# A nanobody against an SRPBCC family protein

The starting design is a nanobody (VHH) that lies across a helical stretch and nearby loops of an SRPBCC family protein from an Acidimicrobiaceae bacterium.

Target sequence: MPTLELVTAEFMDSASFRIETEVTVMAPIGACWELIADQASWLQWFDNMSSVDATPWLWTEPGQTRVVKVNGLKVHEEAISLIPEQEYAFAIRKWSLPIAKKAAEGIRLEDRTDGGSPRTTLTYIGAFEPTFVGKLAQKILTKQLTAAWGPALKNLGELAAANASE

Starting nanobody: EVQLAESGGGLVEPGGSLRLSCAASGRTDGIISMGWGRQAPGKQRELVATIFDDGSTEYVDSVKGRFTISRDNAKNTVYLQMNSLKPEDTAVYYCNALRRLRYLRFEDSWGQGTQVTVSS

Folding the sequences together gives this model.
Amino acid sequence: MPTLELVTAEFMDSASFRIETEVTVMAPIGACWELIADQASWLQWFDNMSSVDATPWLWTEPGQTRVVKVNGLKVHEEAISLIPEQEYAFAIRKWSLPIAKKAAEGIRLEDRTDGGSPRTTLTYIGAFEPTFVGKLAQKILTKQLTAAWGPALKNLGELAAANASE
Amino acid sequence: EVQLAESGGGLVEPGGSLRLSCAASGRTDGIISMGWGRQAPGKQRELVATIFDDGSTEYVDSVKGRFTISRDNAKNTVYLQMNSLKPEDTAVYYCNALRRLRYLRFEDSWGQGTQVTVSS
Repeated sequence: MPTLELVTAEFMDSASFRIETEVTVMAPIGACWELIADQASWLQWFDNMSSVDATPWLWTEPGQTRVVKVNGLKVHEEAISLIPEQEYAFAIRKWSLPIAKKAAEGIRLEDRTDGGSPRTTLTYIGAFEPTFVGKLAQKILTKQLTAAWGPALKNLGELAAANASE
Repeated sequence: EVQLAESGGGLVEPGGSLRLSCAASGRTDGIISMGWGRQAPGKQRELVATIFDDGSTEYVDSVKGRFTISRDNAKNTVYLQMNSLKPEDTAVYYCNALRRLRYLRFEDSWGQGTQVTVSS
């Protein structure tokens, strides 16, 4: 399983192939962040993820790692940006997909509370330097990834809202 | 596996035209894109034109407006119409196909290549 180059958080904005999915949820930003930073919680809101093994389970700083299984794909991930209530990002370090030379994913949060009603805008970003296969597959990758990320963010927001009202 | 059979290359004067053909056979279910790459002497292979299963197309900037990719779905065949050819278009042209195996897993196939030479 090939190892990918570690990228910095700047790659999230500079990558030649970027995919974004944005959802506004009715939940406080702190509750959203608490779930995102807790790697075990991903199994509750990211439907396509079937396993997580993280060291540690609560991510607080870059360099912390997890191994996840998404749709049968084993992916080794390393935290590259953890700014509470603002940015959660990781680099893909190992996977079996020949679609990218460099890859990072992350979630950005913006507080959109309006008139006392808690609201958070969540943006899931995939950033890639594609291989030839990645370029050839980019339309289907965009469709499949956004189809997975949109519902995941919605589920996250519902869970965060439920947690906040307890 | 997908097998790709290319034809249509040759020698042509600047300003001329050629039409490349590529027929896909074998395991063709799940093809999500077909297209053409090229490799000039001393250069890396580059993608030239791609047609996706939804009918949309993409081209490298250097050929846009001069090259047209099309597909005959009944025959699993793609064509590259190359007009207004320039010496810079001289390369071996390779047909490619990308087949989806399952979620986020792909198999790419490349043909043997056909030489296109544009010389004055």

Numbering is sequential along each chain, with no antibody scheme. In CDR3, Phe106 sits among target Ile99, Val133, Ala137, Ile140 and Leu141, while Leu104 meets target Leu73, Leu97 and Leu141. CDR2's Phe52 rests against target Lys139, and framework residues Arg45 and Leu47 cover target Phe132.

All structures and effects here come from computational prediction of the interface, not from measurement. Each design is built on, and compared with, the best one so far, which I call the template.

## CDR3 and the neighbouring CDR2

The first design makes the replacement F106G, and the predicted effect is negative. Glycine removes the ring that spans target Ile99, Val133, Ala137, Ile140 and Leu141, and the complex can no longer be modelled with confidence. Leaving that hydrophobic patch uncovered is the likely cost, perhaps along with a floppier loop.

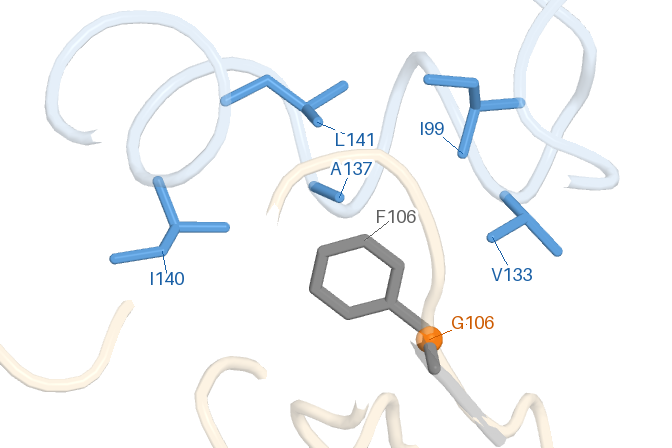
F106G laid onto the earlier pose near target Ile99, Val133 and Ile140, with the old side chain gray, the new orange and target residues blue. Only one of the repeated predictions is pictured each time, with dashes for its possible hydrogen bonds; the text goes by what most predictions agree on, which may be fewer bonds.

Combining S56G, Y103F and R105N has a neutral predicted effect, so the template stays. Phe103 still touches target Asn71 but lacks tyrosine's hydrogen bond to it and the contact with target Gln144. Position 105 trades a hydrogen bond to target Ser96 for contact with Leu97, and position 56 loses a faint touch on target Lys139. Either these interactions matter little or the changes offset each other.

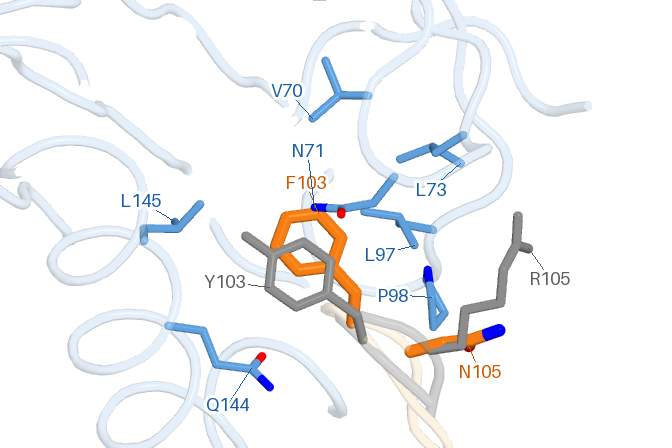
Y103F and R105N near target Asn71, Leu97 and Gln144.

With F52T, E58N and R105L, the predicted effect is negative. In the template, Phe52 lies against target Lys139, Glu58 grazes that lysine, and Arg105 hydrogen-bonds to target Ser96. The new design has no reliable pose, so the loss cannot be traced to one replacement.

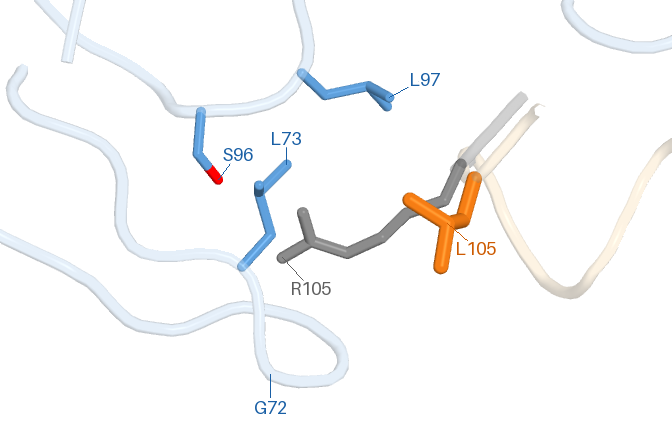
R105L beside target Ser96 and Leu97.

L104F has a positive predicted effect and gives a new template. The larger ring keeps leucine's contacts with target Leu73, Leu97 and Leu141 and also reaches Asn71 and Gln144, plausibly covering more surface. Elsewhere, the binder's Ser33 gains a hydrogen bond to the backbone of target Leu136, while Ile32 leaves target Ile140.

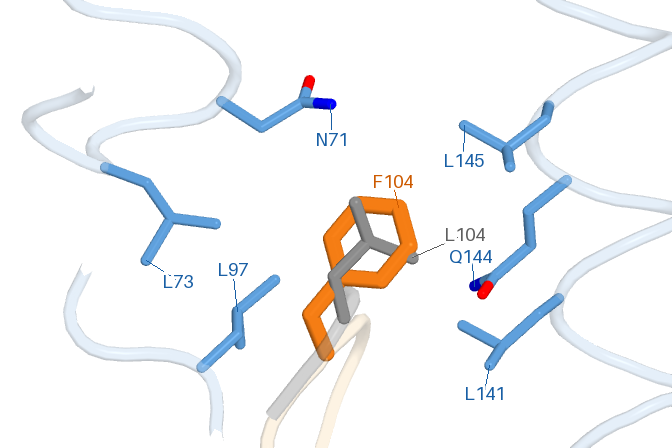
L104F among target Asn71, Leu73, Leu97, Leu141 and Gln144.

## Around target Leu136 and Lys139

For T50S, the predicted effect is strongly negative. Thr50 only brushes target Leu136, yet removing its methyl group leaves the pose uncertain. The contacts do not explain so large a change, though the branched side chain may help shape the binder's surface.

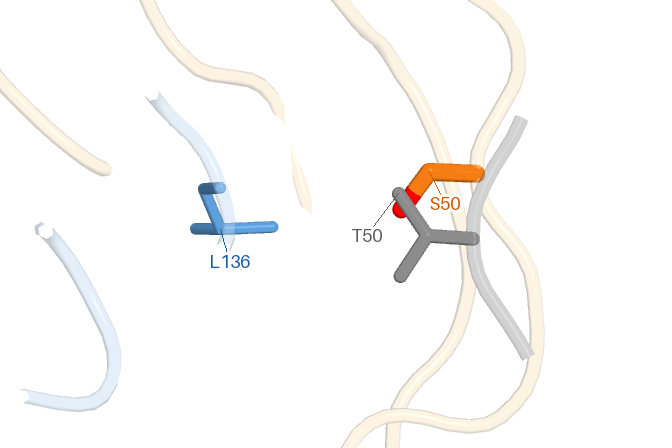
T50S next to target Leu136.

The predicted effect of N96I is positive, and it is carried forward. Asn96 lies against target Leu136, whereas isoleucine meets target Phe132. A nonpolar side chain probably suits these oily neighbours better than an amide does. Ile32 also regains target Ile140, although Leu98 gives up a contact with target Val133.

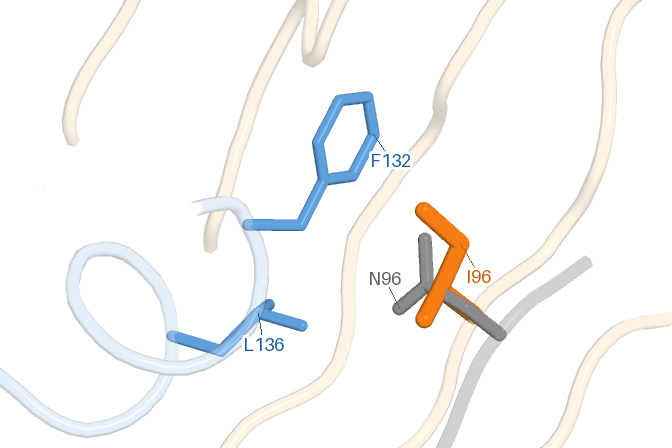
N96I near target Phe132 and Leu136.

Together, M34A, S56Q and L98K have a strongly negative predicted effect. In the template, Met34 makes no lasting target contact, Ser56 hydrogen-bonds to target Lys139, and Leu98 covers target Leu136 and Ala137. No trustworthy pose emerges. A charge against that nonpolar surface is a reasonable suspect, but it is not tested alone.

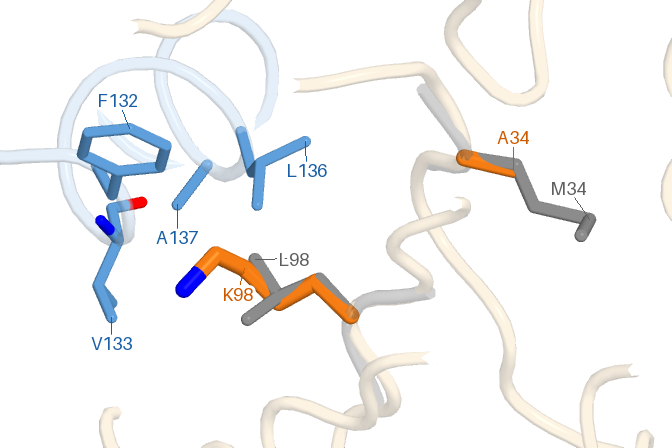
L98K and M34A laid onto the earlier pose, with target Phe132, Val133, Leu136 and Ala137.

Next come M34I, F52L and R100N, whose predicted effect is negative. Phe52 spans target Leu136, Gln138 and Lys139, but leucine retains only the lysine. Asn100 merely skims target Ile140 and Gln144, losing arginine's hydrogen bond to the latter, and position 34 stays out of contact. Ser33's hydrogen bond and Phe106's contact with target Val133 also disappear, so the loss may be spread across several sites.

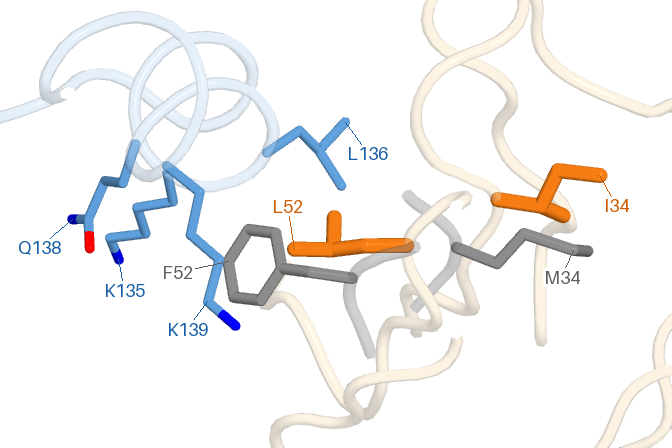
F52L and M34I with target Leu136, Gln138 and Lys139.

I32M, M34I and D54Y produce a strongly negative predicted effect. Met32 keeps the contact with target Ile140, Ile34 remains away from the target, and Tyr54 only grazes target Lys139 and Ile140. Glu58 gains a salt bridge to that lysine, but Phe52 slides from target Leu136 to Ile140, and Phe106 loses target Ile99 and Val133. The new charge pair apparently cannot offset the disturbed hydrophobic packing.

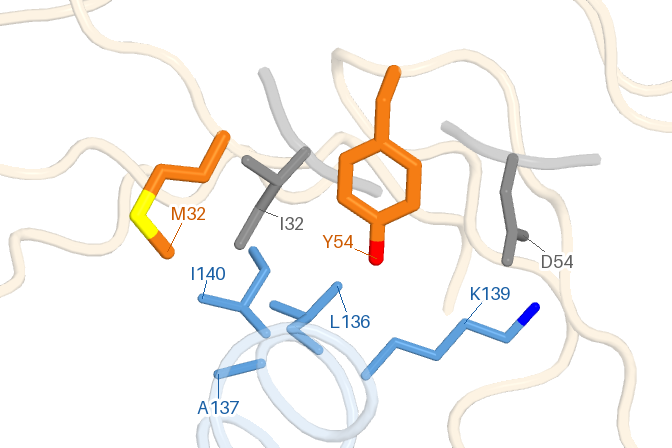
I32M and D54Y near target Lys139 and Ile140.

## The CDR3 loop and its flanks

For R100N, Y103F and F104L together, the predicted effect is positive, making this design the template. Asn100 preserves the hydrogen bond to target Gln144, and Phe103 preserves the contacts with target Asn71 and Gln144. Back as leucine, position 104 touches target Asn71, Leu73, Leu97 and Leu145, leaves Leu141, and hydrogen-bonds to Gln144 through the backbone. Arg105 also reaches target Leu73.

Since phenylalanine was favoured at 104 earlier, the preference there may depend on the surrounding residues. None of these replacements can be credited separately.

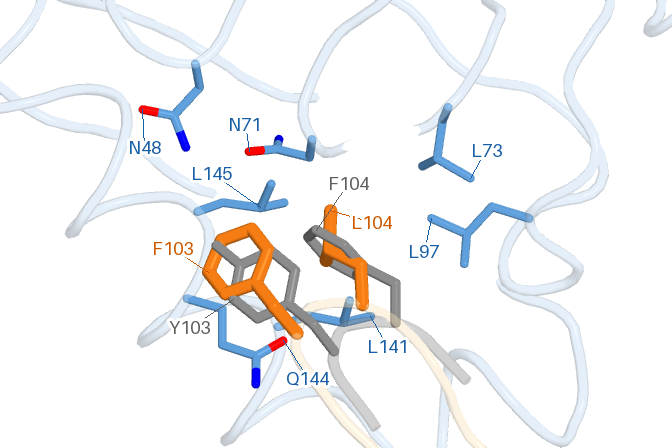
F104L and Y103F among target Asn71, Leu73, Leu97, Gln144 and Leu145.

The set F52M, S56K and D108G has a strongly negative predicted effect. Met52 keeps target Lys139 but loses Leu136, and Gly108 gives up aspartate's contact with target Val133. Lys56 lacks serine's hydrogen bond to target Lys139, and the two like charges may repel. Ser33's hydrogen bond goes as well.

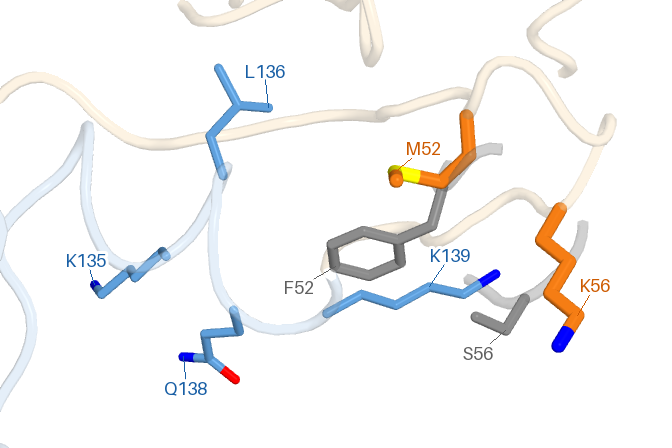
F52M and S56K near target Leu136 and Lys139.

On its own, L98S gives a strongly negative predicted effect. Serine still reaches target Leu136 but no longer Ala137, and Arg105 parts from target Leu73. A small polar group probably covers this nonpolar helix face poorly, which fits the suspicion about lysine at the same position.

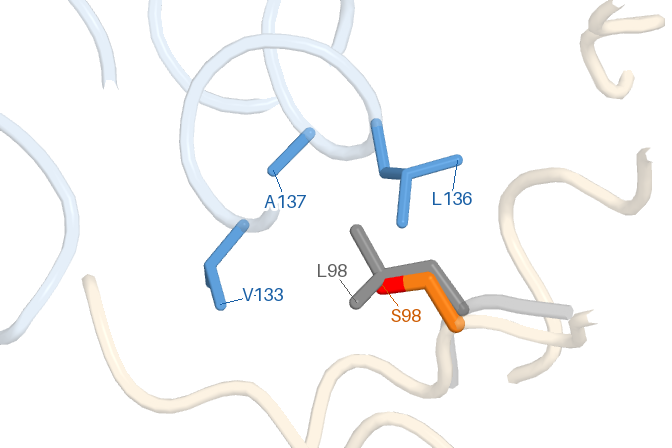
L98S beside target Val133, Leu136 and Ala137.

With F103N, the predicted effect is negative. The ring lies against target Asn71 and Gln144, whereas asparagine makes no stable contact. Asn100 and the Leu104 backbone both lose their hydrogen bonds to target Gln144, and Leu104 leaves target Leu145. Despite new contacts for Ile32 and Leu104, this suggests that the ring helps position the loop, even beside polar target residues.

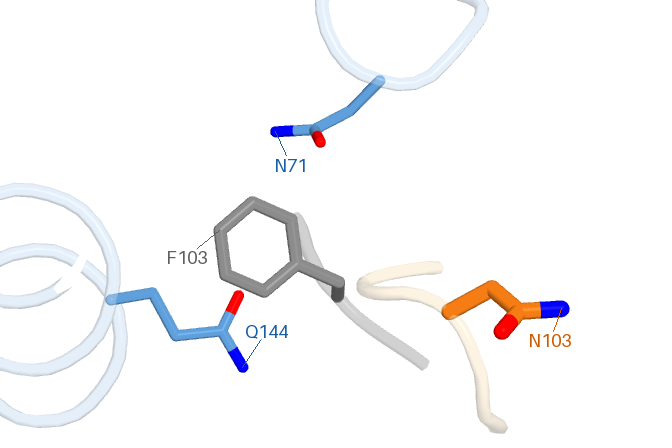
F103N near target Asn71 and Gln144.

## Where CDR2 and CDR3 meet the helices

Tested alone, F52L has a strongly negative predicted effect. Leucine holds on to target Lys139 but loses Leu136, as it did in combination. Being hydrophobic seems insufficient here: the broad ring probably bridges the leucine and the lysine's aliphatic stem.

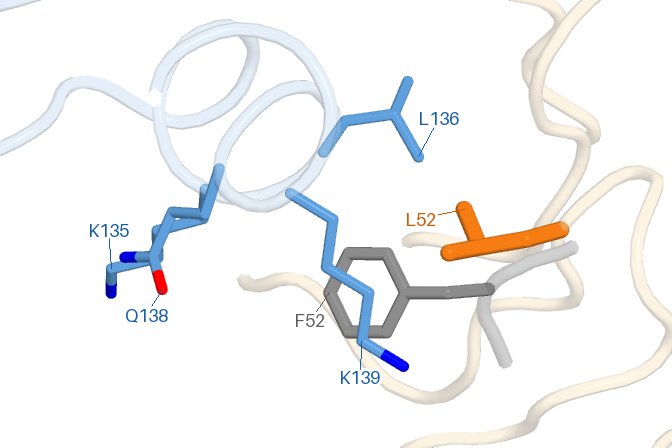
F52L with target Leu136, Gln138 and Lys139.

The predicted effect of F52Q, L98M and F106V is strongly negative. Gln52 loses target Leu136, Met98 loses target Ala137, and Val106 keeps only Ala137 from the patch that phenylalanine covers. Ser33's hydrogen bond vanishes, while Phe103 picks up target Ala148. Thinner coverage of the helical surface is the likely cause, though the individual shares are unknown.

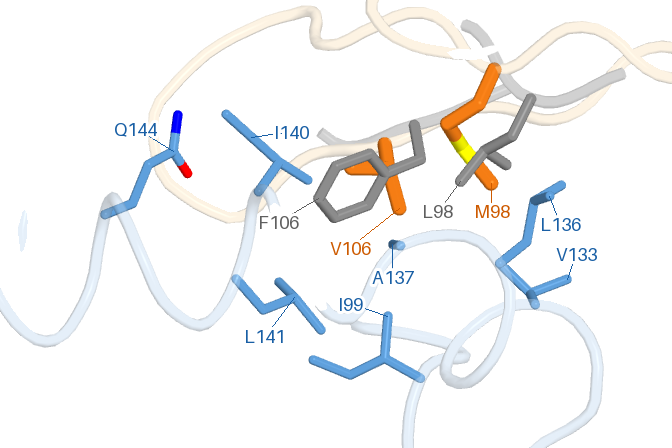
F106V and L98M with target Ile99, Val133, Leu136, Ala137, Ile140 and Leu141.

T50D, N100Q and R105S yield a strongly negative predicted effect. Gln100 keeps the hydrogen bond to target Gln144, but Ser105 swaps contact with target Leu73 for a faint touch on Leu97. Asp50 still brushes target Leu136, placing a charge by a nonpolar side chain, which may be costly. Phe52 shifts from target Leu136 to Ile140, and the hydrogen bonds from Ser33 and the Leu104 backbone are lost.

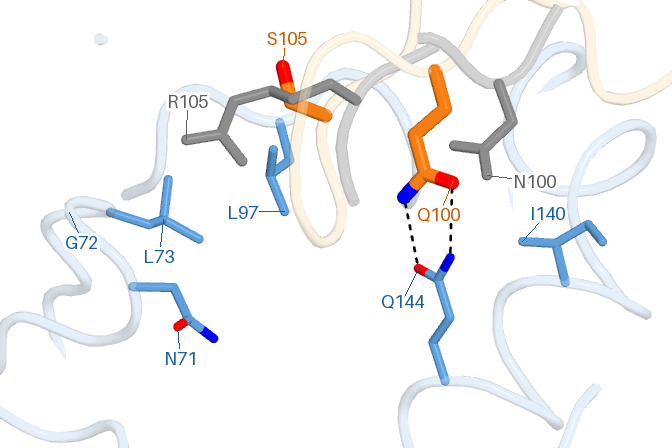
R105S and N100Q near target Leu73, Leu97 and Gln144.

## What this target wants from a binder

The best design overall differs from the start by N96I, R100N and Y103F, with position 104 back at leucine. Its interface is confidently modelled, and the predicted effect relative to the start is strongly positive.

Final nanobody: EVQLAESGGGLVEPGGSLRLSCAASGRTDGIISMGWGRQAPGKQRELVATIFDDGSTEYVDSVKGRFTISRDNAKNTVYLQMNSLKPEDTAVYYCIALRNLRFLRFEDSWGQGTQVTVSS

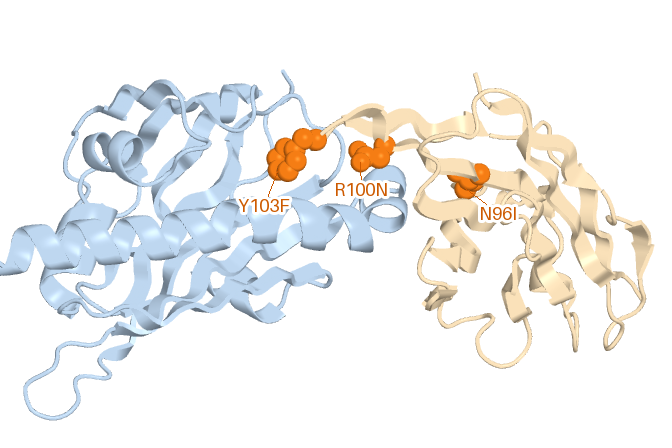
The final complex, with the target pale blue, the binder pale orange and side chains that differ from the start as orange spheres.

The predictions favour broad nonpolar coverage of the target's helical surface. That means Phe106 across the patch around target Ile140 and Leu141, Leu98 against target Leu136 and Ala137, and Phe52 bridging target Leu136 and Lys139. They also favour an aromatic ring at 103, leucine or phenylalanine at 104 depending on context, and threonine at 50. Isoleucine is preferred to asparagine at 96, although it is not among the final model's main contacts.

Around that core, the favoured design hydrogen-bonds to target Gln144 through Asn100 and the Leu104 backbone, to the target's Leu136 backbone through Ser33, and to target Lys139 through Ser56. These bonds are seen in the model, but their individual value is untested.

The predictions argue against removing the rings at 52, 103 or 106, making 98 small and polar, or trimming Thr50 to serine. Charges at 50, 56 and 98 also look unpromising, though they appear only alongside other replacements.